# Fitting a nanobody to a plant glutaredoxin domain

How can one binder cover exposed hydrophobic side chains, accommodate the acidic groups beside them, and pair with the backbone of a strand? This is the problem posed by a site on a glutaredoxin domain-containing protein from Pentapetalae.

Target sequence: MVAESAVVVVGRRGCCMSHVAKRLLQGLGANPAVFEVDDKCEDDVLVELRAAELPVVFVGGRWLGGLDRIMASHITGELTPLLKQAGALWL

Starting nanobody: EVQLVESGGGLVQPGRSLTLSCAASGSISDGYWMGWYRQAPGKQRELVAAIRKRLPIYADSVKGRFTISRDNAKNSIYLQMNSLRPEDTALYYCARSSERPFQPSYWGQGTQVTVSS

Modelled complex:
């Protein structure tokens, strides 16, 4: 069994919201890695990721959304299907 | 076609430093995320650090200890690894992404880093 896509959480250094995203994704069976952006580079990194805010989640290089989107999808029960469709669940 | 060749691995004691280099034979232009990945025995390959243009990002596990950099004149990227720990022992790979971030399209052969007392 091999993971089909990497789950990456990109967040601001010292931001607890990145770890909230990590724990949520782990609880659903994903294996996310959290990456930190230096404060001075944040705006430029957002441009290069084409993201509006941190933290932001990518699966296999595809943008899934920021924390608001991820949390909303979790509340509605749609997050697990989204991860499955993106190949992020190892089964 | 891009070829990537890593170098600089070796056996070091905990707490010491090592610099890995990755020389490319094709373009590693600013349009691509370049990354260092590592794979310890029995584990999945994991992204350690990535850079696009001059904008680095780092995995939590190495923050404050590792620095990724790019030298466009030498068509190379580097990984400075400080305060090495036994858990950093792995085969380290350089990679260039596709147009999507964090999706490697080209890999080097890897360079072994072993940290042991």
């Amino acid at each position: 069994m091999v993971a089909e896509s990497a789950v990456v959480v990109v967040g601001r250094r010292g931001c607890c919201m990145s770890h909230v995203a990590k724990r949520l994704l782990q609880g659903l069976g994903a294996n996310p890695a959290v990456f930190e952006v230096d404060d001075k580079c944040e705006d430029d990194v957002l441009v290069e990721l084409r993201a509006a805010e941190l933290p932001v989640v990518f699966v296999g290089g595809r943008w899934l959304g920021g924390l608001d989107r991820i949390m909303a999808s979790h509340i509605t029960g749609e997050l697990t299907p989204l991860l499955k469709q993106a190949g992020a669940l190892w089964l | 076609e891009v070829q990537l060749v890593e170098s600089g691995g070796g056996l070091v004691q905990p707490g010491r430093s090592l610099t890995l280099s990755c020389a490319a034979s094709g373009s590693i232009s600013d349009g691509y995320w370049m990354g260092w990945y590592r794979q310890a025995p029995g584990k999945q390959r994991e992204l350690v650090a990535a850079i696009r243009k001059r904008l680095p990002i780092y995995a939590d596990s190495v923050k404050g200890r590792f620095t990724i950099s790019r030298d466009n004149a030498k068509n190379s990227i580097y990984l400075q690894m400080n305060s090495l720990r036994p858990e950093d022992t792995a085969l380290y790979y350089c990679a260039r992404s596709s147009e999507r971030p964090f999706q490697p399209s080209y890999w080097g052969q890897g360079t072994q880093v072993t940290v042991s007392s």

Every structure and outcome here comes from computer prediction, not from experiment. Residues are numbered sequentially along each chain, without an antibody numbering scheme. Each variant is compared with the working design, the best so far, and only favorable variants are carried forward.

## CDR2 and the acidic helix

Q: Binder Leu55 lies against target Cys41, Asp44, Val45 and Glu48, and binder Ala59 against target Phe35. What do Leu55His and Ala59Ser do together?

A: The pair is computed to be strongly unfavorable. No reliable binding pose emerges. Burying polar groups may be costly, but neither mutation can be blamed individually.

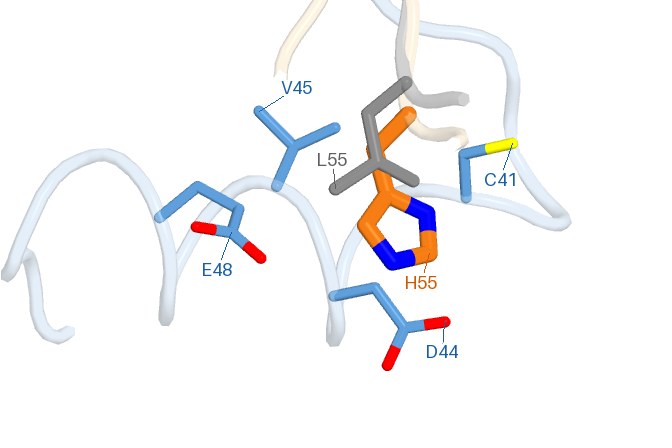
Leu55His beside target Cys41, Asp44, Val45 and Glu48, with the old side chain gray, the new one orange and target residues blue. Here and below, any dashes link polar atoms that lie close in one sampled model; the text goes by what most predictions agree on, which may be fewer bonds.

Q: Binder Lys53 forms a salt bridge with target Glu48. How does Lys53Arg fare?

A: It is computed to be unfavorable, and the binder's placement becomes uncertain. Since the charge is preserved, arginine's longer reach or broader tip may be the difficulty.

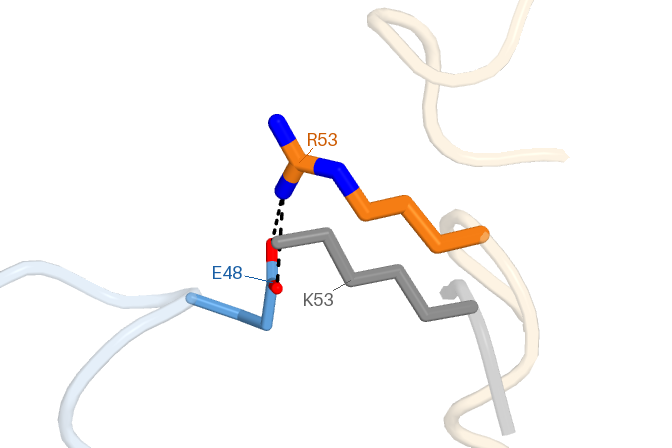
Lys53Arg beside target Glu48.

Q: Binder Arg100 touches target Gly61 and the similarly charged Arg62. What if Arg100Thr accompanies Lys53Arg at the salt bridge to target Glu48?

A: This variant is also computed to be unfavorable, with no dependable pose. Removing a possible charge repulsion apparently does not make up for changing Lys53.

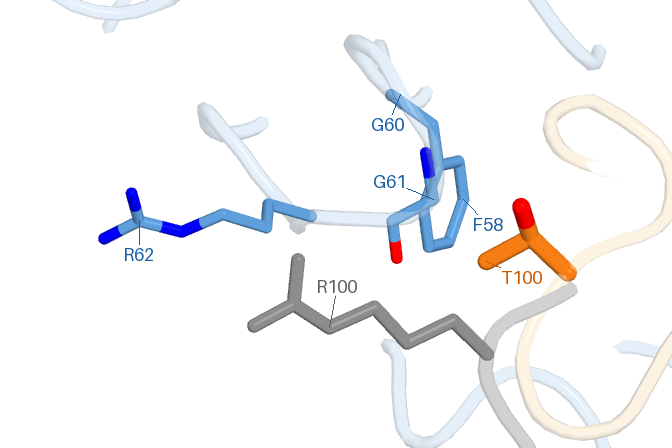
Arg100Thr, overlaid on the earlier design's pose, near target Phe58, Gly60, Gly61 and Arg62.

Q: Binder Arg52 also forms a salt bridge with target Glu48. What follows from Arg52Val?

A: The mutation is computed to be favorable and joins the working design. Valine touches Glu48 without a salt bridge, while binder Leu55 loses its contact there. With binder Lys53 already pairing with that acid, another long cation may add mostly crowding.

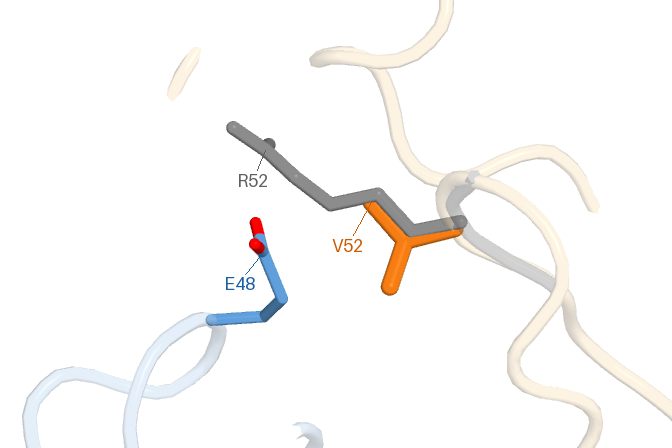
Arg52Val beside target Glu48.

## The strand edge and the hydrophobic patch

Q: Binder Tyr58 hydrogen-bonds to target Glu36, backbone to backbone, and binder Phe102 nestles among target Val8, Val10, Leu49 and Phe58. What about Tyr58Asp with Phe102Ile?

A: Together they are computed to be very unfavorable, leaving no trustworthy pose. Isoleucine may fill the patch poorly, and aspartate may repel Glu36, but these effects cannot be separated here.

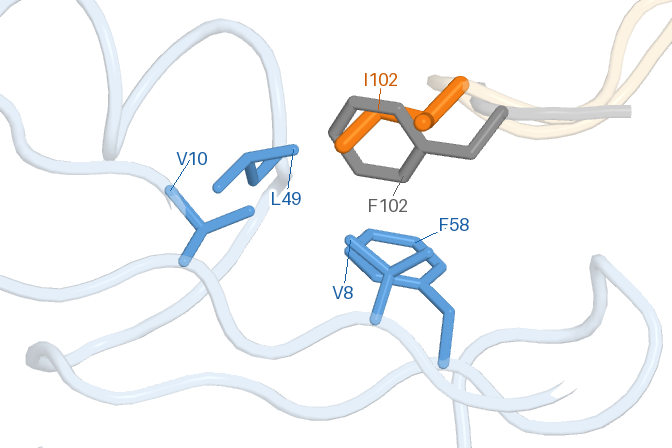
Phe102Ile among target Val8, Val10, Leu49 and Phe58.

Q: Binder Pro101 rests on target Leu49 and Phe58. How does Pro101Ile compare?

A: Isoleucine is computed to be strongly unfavorable, and the complex is no longer predicted with confidence. Both residues are nonpolar, so proline may matter for holding CDR3 in shape.

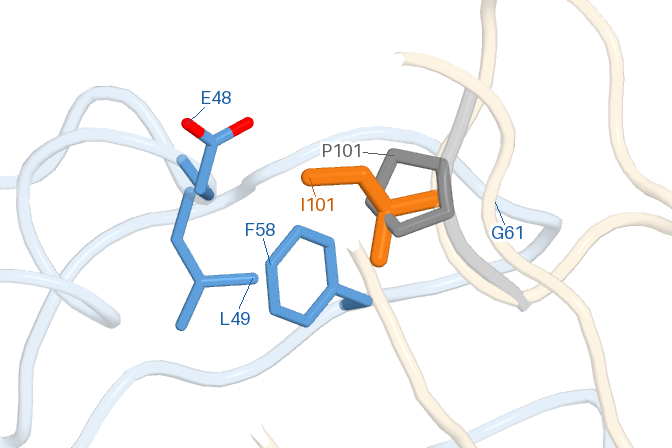
Pro101Ile near target Glu48, Leu49, Phe58 and Gly61.

Q: Binder Tyr58 pairs with the backbone of target Glu36, and binder Ala59 meets target Phe35. What results from Tyr58Asp plus Ala59Asp?

A: The combination is computed to be unfavorable. Both contacts survive, and Asp58 gains a salt bridge to target Arg13. However, binder Lys63 loses its packing and salt bridge with target Glu36, and binder Leu55 leaves target Cys41. The added acids may unsettle the fit along an already acidic strand.

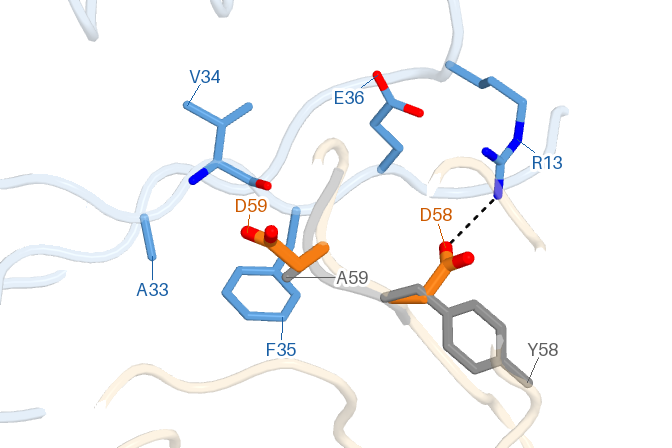
Tyr58Asp and Ala59Asp near target Arg13, Val34, Phe35 and Glu36.

Q: The ring of binder Phe102 contacts target Val8, Val10, Leu49 and Phe58. What does Phe102Gly do?

A: Removing the ring is computed to be highly unfavorable. No convincing pose remains, probably because glycine leaves the patch uncovered and loosens the loop.

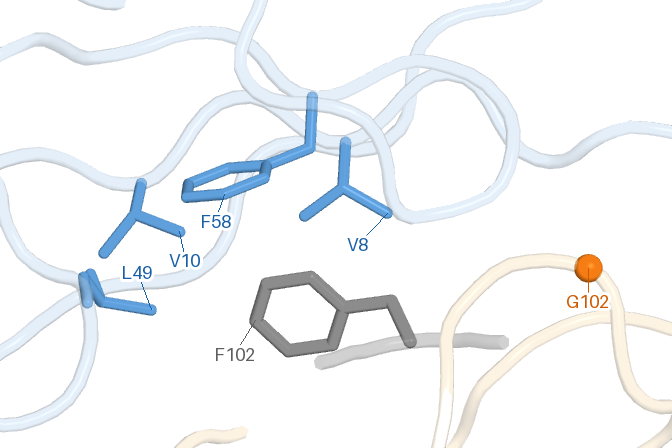
Phe102Gly, overlaid on the earlier design's pose, with target Val8, Val10, Leu49 and Phe58.

## The helix, the glycine loop and target Phe35

Q: Binder Leu55 now touches target Cys41, Asp44 and Val45. What is the effect of Leu55Ile?

A: The swap is computed to be unfavorable. Isoleucine retains only the Asp44 contact, suggesting that branching next to the backbone fits this helix less well.

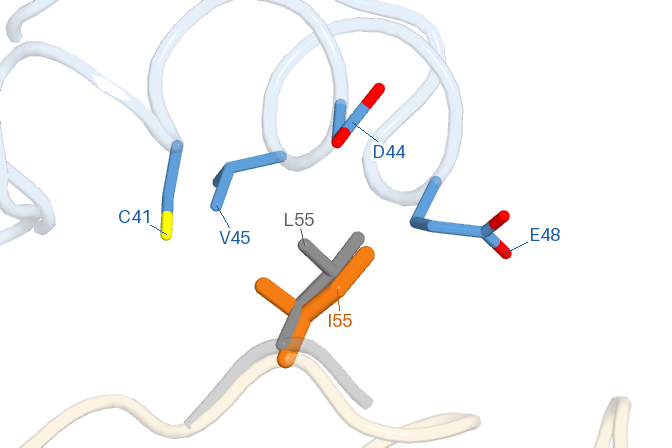
Leu55Ile beside target Cys41, Asp44, Val45 and Glu48.

Q: In the working design, binder Arg100 leans on target Gly61. How does Arg100Trp fare?

A: Tryptophan is computed to be unfavorable. It reaches target Phe58 instead, while binder Trp33 gains contact with target Glu48 and binder Gln103 with target Gly61. A rigid ring may suit this loop less than a flexible, polar side chain.

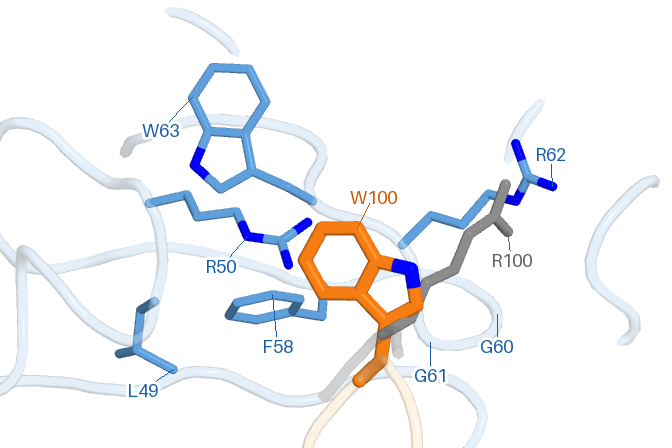
Arg100Trp near target Leu49, Phe58, Gly60, Gly61 and Arg62.

Q: What happens with Arg100Phe at the same contact with target Gly61?

A: It too is computed to be unfavorable. The ring only grazes Gly61, although binder Trp33 and Gln103 gain the same contacts as with tryptophan. Perhaps neither aromatic replaces arginine's fit against the loop backbone.

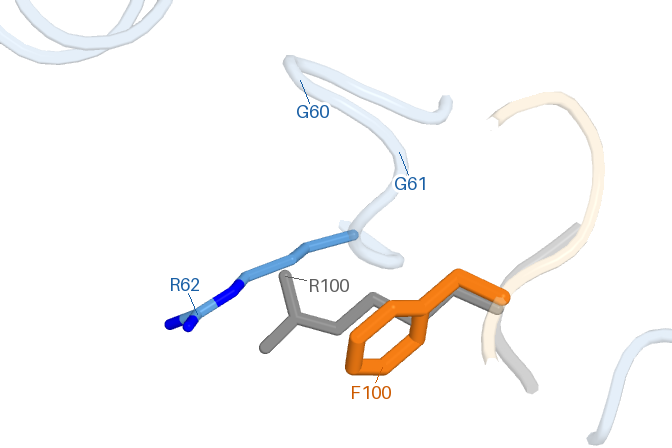
Arg100Phe beside target Gly60, Gly61 and Arg62.

Q: The methyl group of binder Ala59 sits by target Phe35. What does Ala59Ile bring?

A: The larger residue is computed to be strongly unfavorable. It still touches Phe35, and binder Lys63 gains a salt bridge to target Asp38. But binder Asp60 loses its backbone hydrogen bond to target Val34, and binder Leu55 and Lys63 lose packing against target Cys41 and Glu36, respectively. The bulk probably pries the paired backbones apart.

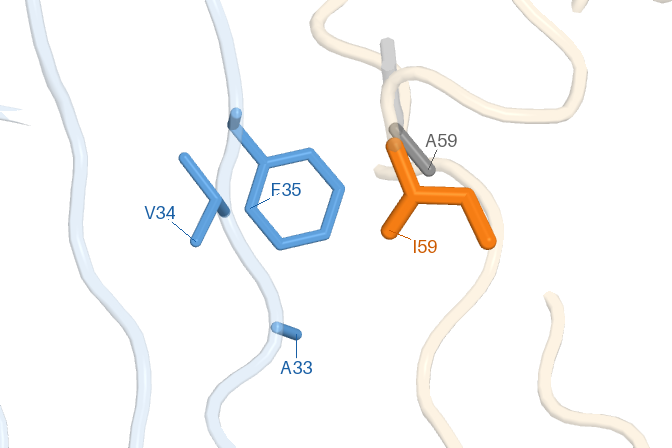
Ala59Ile beside target Ala33, Val34 and Phe35.

Q: Binder Leu55 contacts target Cys41, Asp44 and Val45, and binder Gln103 contacts target Gly60. How do Leu55Asn and Gln103Leu fare together?

A: They are computed to be favorable, and both enter the working design. Asn55 keeps the Cys41 and Val45 contacts, and Leu103 stays against Gly60. The contacts do not explain the gain or show which mutation supplies it.

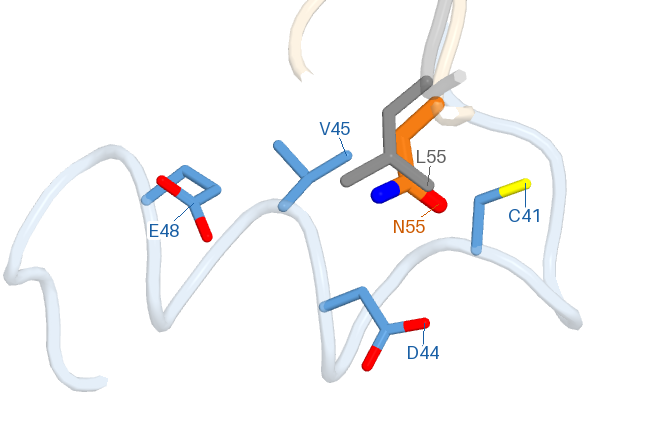
Leu55Asn beside target Cys41, Asp44, Val45 and Glu48.

## CDR1 and CDR2 between helix and strand

Q: Binder Val52 touches target Glu48, and binder Ile57 touches target Phe35. What comes of Val52Arg with Ile57Val?

A: This pair is computed to be very unfavorable, and its pose is uncertain. Arginine has already ranked below valine at position 52. Shortening Ile57 may also cost packing, though that mutation is not tested alone.

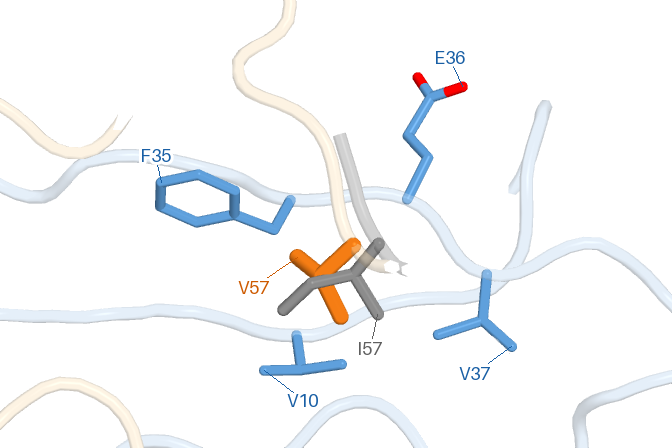
Ile57Val, overlaid on the earlier design's pose, near target Val10, Phe35, Glu36 and Val37.

Q: Binder Trp33 lies against target Leu49. How does Trp33Val compare?

A: Valine here is computed to be highly unfavorable, with no reliable placement of the binder. It is probably too short to cover Leu49 as the indole ring does.

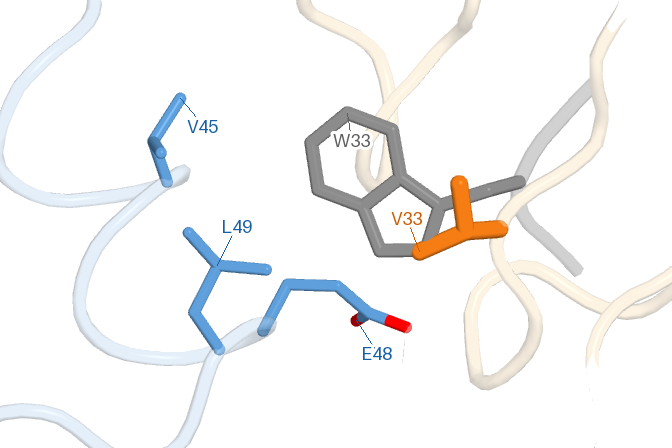
Trp33Val near target Val45, Glu48 and Leu49.

Q: Binder Tyr58 shares a backbone hydrogen bond with target Glu36. What does Tyr58His do?

A: Histidine is computed to be favorable and is kept. The hydrogen bond persists, and binder Asp60 gains packing against target Val34. The smaller ring may let this segment settle closer to the target strand.

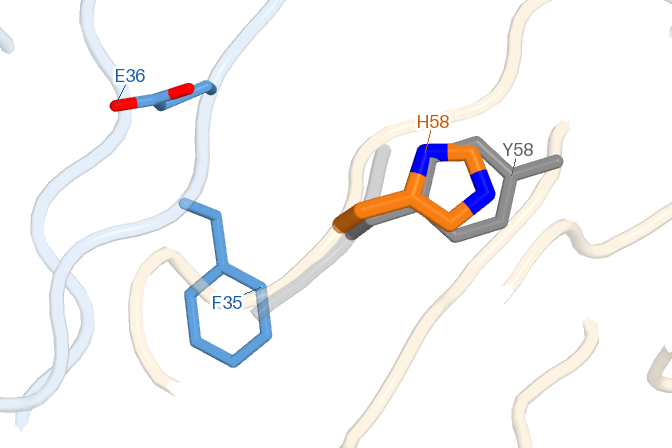
Tyr58His beside target Phe35 and Glu36.

## The whole interface

The best design carries Arg52Val, Leu55Asn, Tyr58His and Gln103Leu. Relative to the start, this set is computed to be strongly favorable.

Final nanobody: EVQLVESGGGLVQPGRSLTLSCAASGSISDGYWMGWYRQAPGKQRELVAAIVKRNPIHADSVKGRFTISRDNAKNSIYLQMNSLRPEDTALYYCARSSERPFLPSYWGQGTQVTVSS

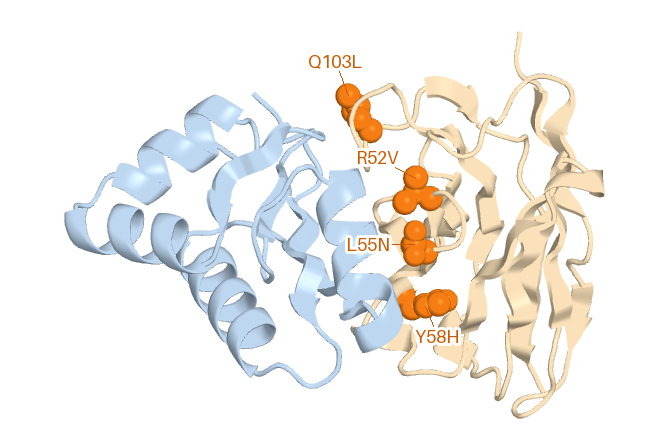
The final complex, with the target pale blue, the binder pale orange and side chains that differ from the start as orange spheres.

The predictions favor a closely fitted hydrophobic center. Binder Phe102 covers target Val8, Val10, Leu49 and Phe58, supported by the binder's rigid Pro101 and large Trp33. Along the strand, they favor backbone hydrogen bonds from binder His58 and Asp60 to target Glu36 and Val34, with binder Leu47, Ile57 and a small Ala59 around target Phe35.

At target Glu48, the preferred arrangement is a salt bridge from binder Lys53 beside a compact Val52. Binder Asn55 and Leu103 are supported only as a pair. Binder Arg100, which hydrogen-bonds to the backbone of target Gly60 in the final model, is preferred over the aromatics tried, despite the nearby positive charge of target Arg62.

In the binder, the predictions argue against shrinking Trp33 or Phe102, placing isoleucine at 55, 59 or 101, using arginine at 52 or 53, and putting acids at both 58 and 59. On this surface, they appear to favor fitted shapes and intact backbone pairing over extra salt bridges.